An arginine on a loop of the target, a restriction endonuclease from Actinomadura latina, meets both acidic and aromatic side chains of a 74-residue helical minibinder. All structures and binding outcomes here are computed, not measured.

Target sequence: MANRVEWTRLEGNDVEAVVAMLVNRERVDSVRITPSKGDGGVDILDRGAGPDGSDVVYQVKRFTEPLSTKQKNDVEDSLERLKSDPRWESLTVVNWYLVTPWDPTPEADAWLQELGAEHGVTAIWRGLVR

Starting binder: SEEEKEYKEFFEAIEEAYERQKEEYEANGGKQESLFEILEELYELIKKMYENGASEDTTFFVMAAFTLVYLKMQ

Here is the predicted structure of the unmutated complex.
Amino acid sequence: MANRVEWTRLEGNDVEAVVAMLVNRERVDSVRITPSKGDGGVDILDRGAGPDGSDVVYQVKRFTEPLSTKQKNDVEDSLERLKSDPRWESLTVVNWYLVTPWDPTPEADAWLQELGAEHGVTAIWRGLVR
Amino acid sequence: SEEEKEYKEFFEAIEEAYERQKEEYEANGGKQESLFEILEELYELIKKMYENGASEDTTFFVMAAFTLVYLKMQ
């Protein structure tokens, strides 16, 4: 069939609207997906999905192992934003996920767990594959 | 570049996660049809955007939506 959609011309709000429609067909009505400027990541907020009705945050990053110092600082900045950004004032986050293509090494996993504890959350590394 | 490499690797991880979930869907006789149907629609959109050179930021946003649905299925 003739070109029905020029994917290279789909930008911004149109893509977000389509994605919102697809995701909202499930029990994700409190879910919010936002781009993170300058750090190459995306925040996913799942309100009330955590322990005792706490809120869950996923930070999706393209990182591959091993993490550079810059990438580690980027993760720490993301956790700092959770506390300082006015958009998140109403959240009570217990579980915070770092989502990357692959599972971490034991050392990277331990690093993230310690960082999470320093910031008052349970930080969990989740690879999409493996 | 490193950014292009990371972007490509993320797409490959999405593709592998989709194929794994498709195998599970087929092995279970199509149970979880609504979640898998959404996952498949997101994957097909990502694939088209990736192959047609859509903006990396916009495509990565859809990859994050796929990730949400995928994680809910686990």

Each design makes replacements in the parent, the best binder so far.

## Design 1: I38T

Does I38T bind better or worse than the parent?

Result: Far worse, by prediction. On binder helix 2, Ile38 rests against target Arg25 and Glu26; with threonine, no reliable complex emerges. This parent may depend on nonpolar surface that the smaller, polar side chain lacks.

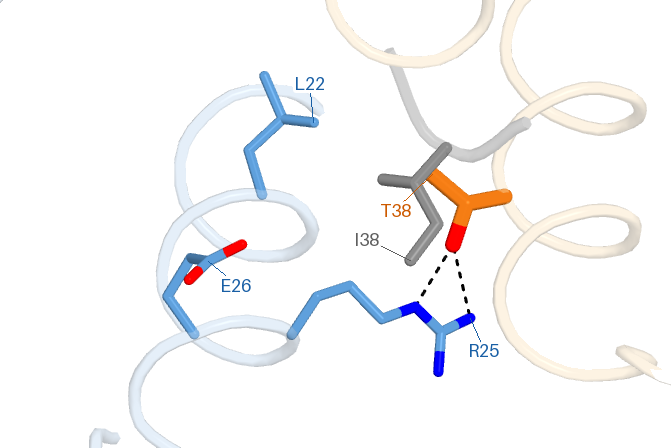
I38T beside target Leu22, Arg25 and Glu26, with the old side chain gray, the new one orange and target residues blue. Dashes in these pictures mark polar contacts in a single prediction; the text counts only contacts that most of the models share.

## Design 2: T58N

Is binding increased, decreased or unchanged by T58N?

Result: Predicted binding is sharply decreased. Thr58, on binder helix 3, touches target Val15, whereas the variant cannot be placed with confidence. Asparagine is more polar and has no methyl group, so it probably suits a valine neighbour poorly.

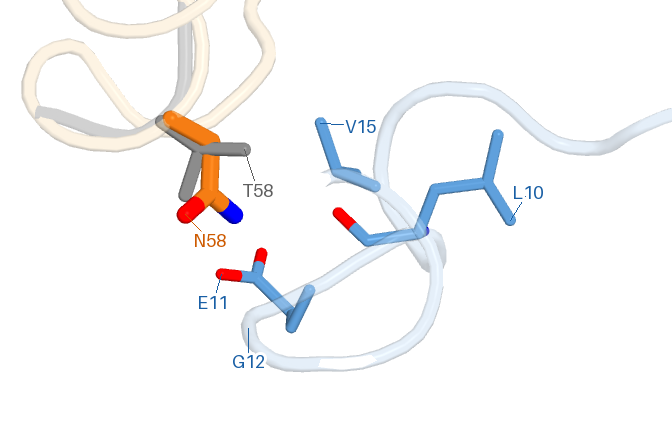
T58N, overlaid on the parent's pose, near target Leu10, Glu11, Gly12 and Val15.

## Design 3: E41D

What does E41D do to complex formation?

Result: Complex formation is predicted to be strongly disfavoured. Glu41, on binder helix 2, forms a salt bridge with target Arg25, and the variant has no dependable bound structure. Aspartate keeps the charge but is one carbon shorter, suggesting that reach matters.

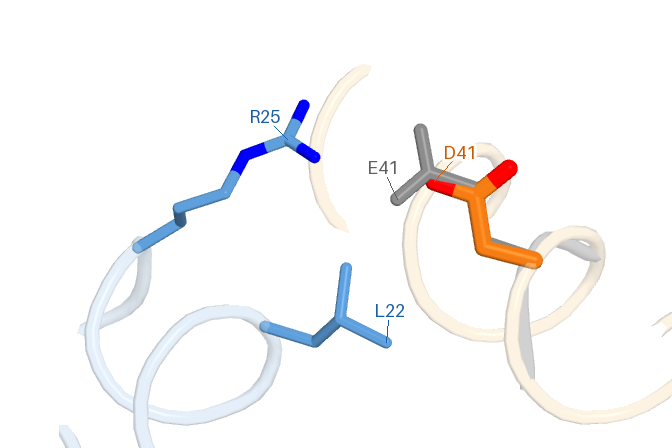
E41D, overlaid on the parent's pose, near target Leu22 and Arg25.

## Design 4: E37N+E56K

How does E37N+E56K stack up against the parent?

Result: Far behind in predicted binding. Glu56, on binder helix 3, pairs with target Arg62; lysine only grazes it and brings a like charge, a plausible penalty. On helix 2, binder residue 37 loses its faint contact with target Arg25, and Ser34 its hydrogen bond to target Glu26. A new salt bridge from binder Glu3 to Arg62 does not compensate.

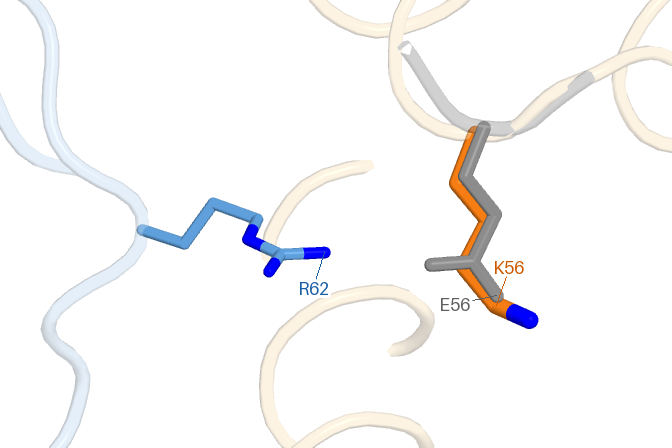
E56K beside target Arg62.

## Design 5: F10A+F61N

Would F10A+F61N bind better or worse than the parent?

Result: Much worse; expected binding drops steeply. Phe10, on binder helix 1, nestles among target Val60, Lys61, Arg62, Thr100, Pro101 and Leu128. Phe61, on helix 3, lies against target Glu16, Val19, Ile33 and Pro35. Without these rings no convincing complex appears, probably through lost packing, though their shares cannot be separated.

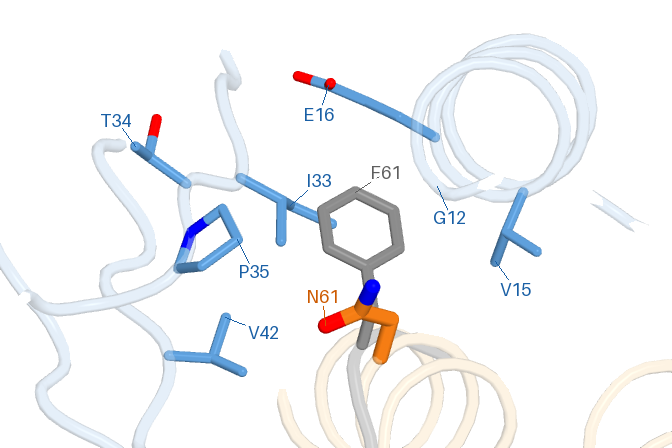
F61N amid target Val15, Glu16, Ile33, Thr34 and Pro35.

## Design 6: K48M+T67A

Does K48M+T67A increase binding, decrease it or leave it unchanged?

Result: Predicted binding increases, and this design becomes the parent. On binder helix 2, Lys48 has no steady partner, while methionine reaches target Thr8. On helix 3, Ala67 keeps threonine's contact with target Leu128 but gives up Val99. Binder Lys72 also picks up target Val28. Both replacements reduce polarity, which may ease burial, but neither can be credited alone.

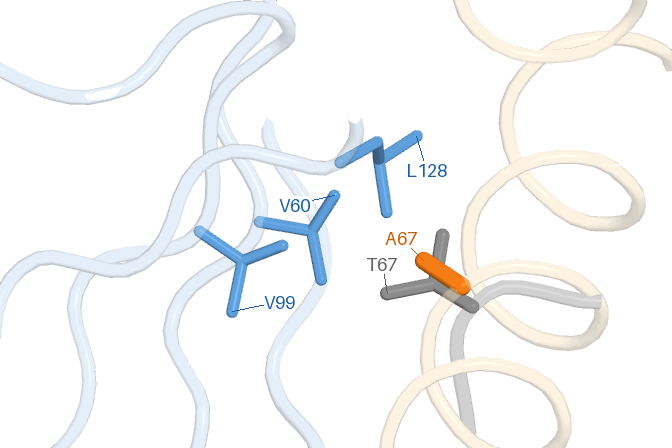
T67A beside target Val60, Val99 and Leu128.

## Design 7: E16L

How should E16L affect complex formation?

Result: It is predicted to have little effect, so the parent stays. On binder helix 1, leucine keeps glutamate's contact with target Val129 and adds Trp102, while binder Lys72 leaves target Val28. An extra nonpolar contact need not bring a net gain.

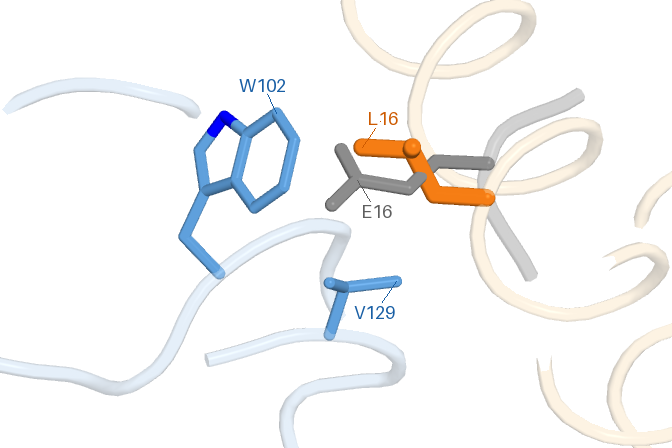
E16L beside target Trp102 and Val129.

## Design 8: L45F+L68A

Where does L45F+L68A stand relative to the parent?

Result: Far behind on modelled binding. On binder helix 2, Phe45 retains target Trp7 and adds Val18. On helix 3, Leu68 spans target Val31, Ile44 and Tyr58, but alanine reaches only Ile44. Binder Glu6 and Ile14 also lose packing. A gap at position 68 is a likely cause, although the bulkier Phe45 may contribute.

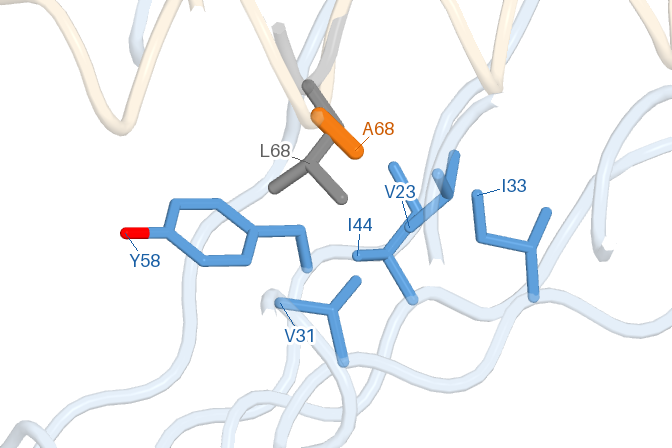
L68A facing target Val23, Val31, Ile33, Ile44 and Tyr58.

## Design 9: S34R+E56I

Is S34R+E56I a better or worse binder than the parent?

Result: It is predicted to be far worse. Ser34, on binder helix 2, sits against target Glu26, which arginine hardly reaches despite its complementary charge. Binder Ile56 cannot keep the salt bridge to target Arg62, a possible cause. Binder Glu9 also loses its hydrogen bond to target Trp102, and Phe61 its contact with target Pro35.

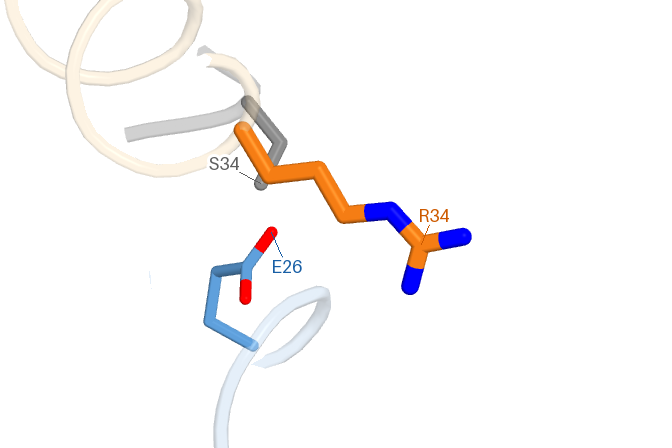
S34R beside target Glu26.

## Design 10: E6S+F10I

Is binding with E6S+F10I increased, decreased or unchanged?

Result: Computed binding is greatly decreased. Glu6, on binder helix 1, leans on target Arg62 and hydrogen-bonds to Gln71, while binder Phe10 fits between target Val60, Pro101 and their neighbours. The variant finds no trustworthy placement. Serine may be too short, isoleucine may substitute poorly for a flat ring, or both.

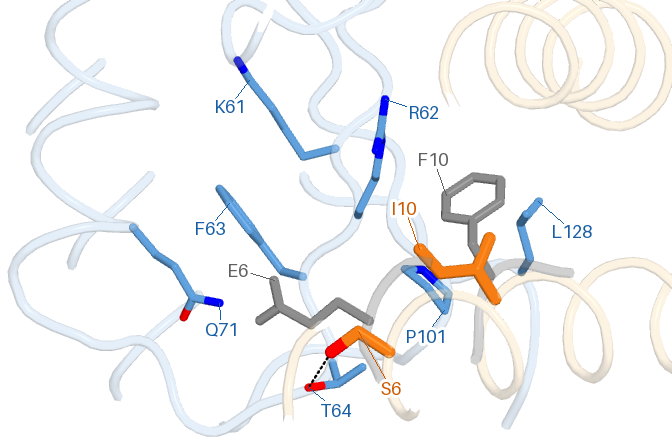
E6S+F10I near target Lys61, Arg62, Gln71, Pro101 and Leu128.

## Design 11: L68F

What is the outcome of L68F for complex formation?

Result: Complex formation is predicted to be favoured, and L68F joins the parent. Binder Phe68 keeps leucine's contacts with target Val31, Ile44 and Tyr58 and extends to Asp46. The ring probably covers these strands more fully, outweighing the packing that binder Ser34 and Ile38 lose with target Glu26, and Lys72 with target Val28.

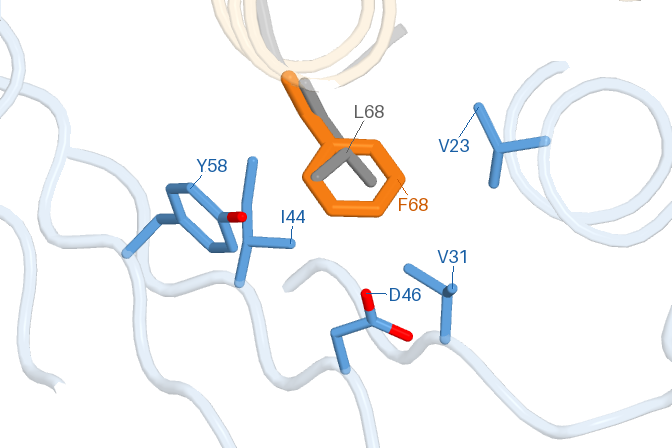
L68F facing target Val23, Val31, Ile44, Asp46 and Tyr58.

## Design 12: T58L

How does T58L compare with the parent?

Result: Roughly level in predicted binding, and it is not kept. Binder Leu58 retains target Val15 and adds Gly12, while binder Glu41 and Leu42 gain target Leu22. Taken with T58N, this suggests that the position needs some nonpolar surface but not threonine's hydroxyl.

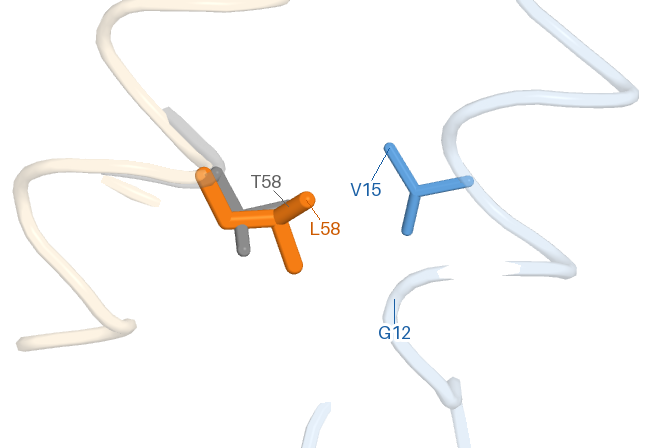
T58L beside target Gly12 and Val15.

## Design 13: I38Y+D57L

Does I38Y+D57L bind better or worse than the parent?

Result: Worse; predicted binding drops. Binder Tyr38 meets target Arg25 as isoleucine does, and residue 57, on binder helix 3, only brushes target Arg62 before and after. The hydrogen bond from binder Glu9 to target Trp102 disappears, but contacts at the replaced positions do not explain the drop.

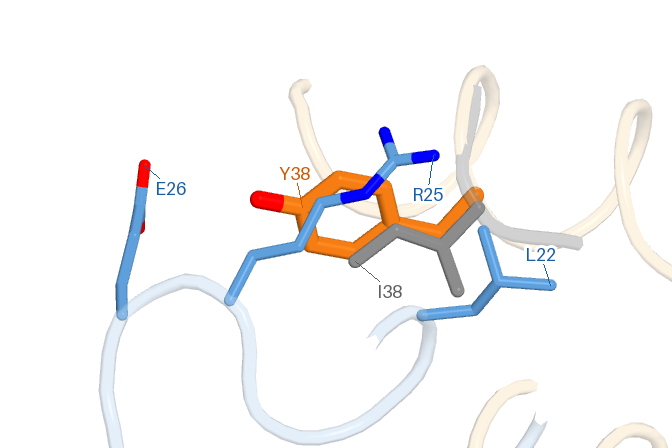
I38Y beside target Leu22, Arg25 and Glu26.

## Design 14: I14T+I38T

Does I14T+I38T raise binding, lower it or leave it unchanged?

Result: Predicted binding is essentially unchanged, and the parent stays. On binder helix 1, Thr14 loses most of isoleucine's contact with target Leu128. Binder residue 38 shifts from target Arg25 to Leu22, which binder Glu41 and Leu42 also reach, and binder Asn52 gains target Trp7. These contacts may compensate. The contrast with Design 1 suggests that the cost of I38T depends on the surrounding sequence.

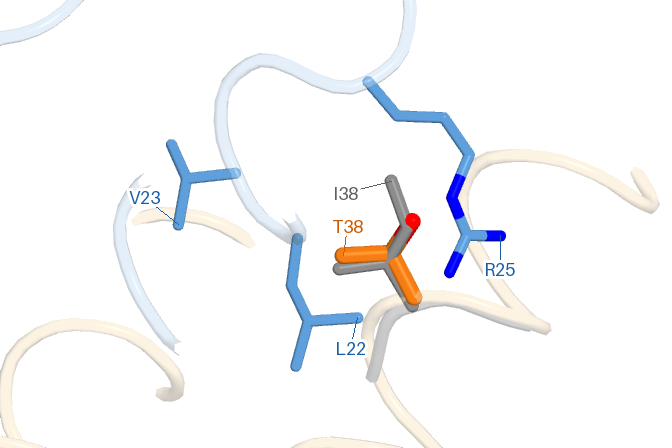
I38T beside target Leu22, Val23 and Arg25.

## Design 15: E56Q+A67I

How does E56Q+A67I bear on complex formation?

Result: Complex formation is predicted to be heavily disfavoured. The binder's neutral Gln56 gives up the salt bridge to target Arg62. Binder Ile67 adds target Val99 to Leu128, but binder Phe10 loses Leu128 as Ala17 gains it. Binder Glu6 and Glu9 also lose contacts, and Lys72 approaches the like-charged target Arg27. Lost charge, crowding at position 67, or both could be responsible.

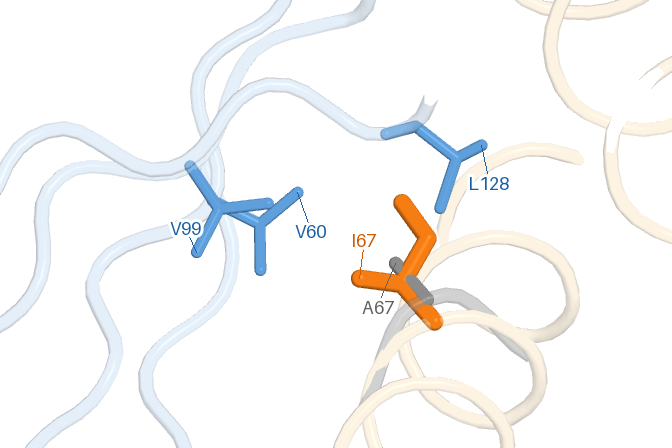
A67I beside target Val60, Val99 and Leu128.

## Design 16: S34G

How does S34G measure up to the parent?

Result: About level in expected binding, and it is not kept. Glycine removes binder Ser34's hydrogen bond to target Glu26, so that bond appears dispensable.

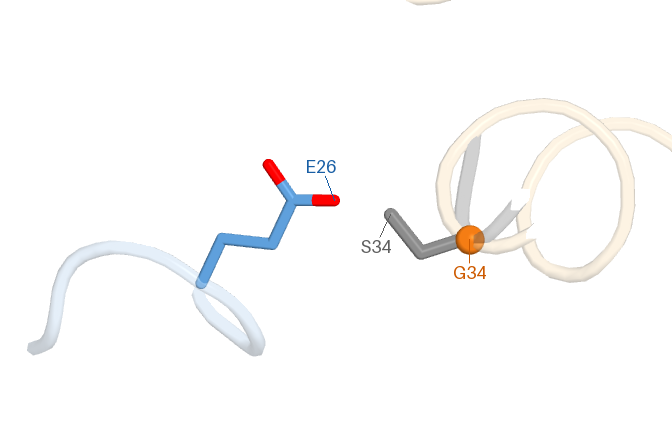
S34G beside target Glu26.

## What the target wants

The best design is K48M+T67A+L68F, predicted to bind far better than the start, with a confidently modelled interface.

Final binder: SEEEKEYKEFFEAIEEAYERQKEEYEANGGKQESLFEILEELYELIKMMYENGASEDTTFFVMAAFAFVYLKMQ

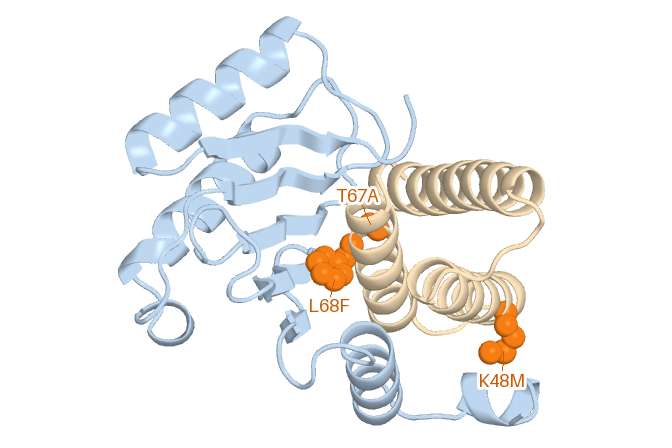
The final complex, with the target pale blue, the binder pale orange and the replaced side chains as orange spheres.

The predictions favour an aromatic core on the binder: Phe10 against target Val60, Pro101 and Leu128, Phe61 against target Val19 and Ile33, and Phe68 against target Val31, Ile44 and Tyr58. Of these, only position 68 is tested alone. Binder Phe60 also packs broadly but is never varied.

Around that core, they favour glutamate at binder positions 41 and 56, paired with target Arg25 and Arg62 respectively, although the evidence for 56 comes from double replacements. Threonine or leucine suits binder position 58, and Met48 and Ala67 are favoured together. Positions 14, 16 and 34 tolerate some change, while 38 depends on context.

The predictions argue against shortening binder Glu41 or placing asparagine at 58 and, less directly, against shrinking the core side chains, removing the negative charge at 56 or adding bulk at 67.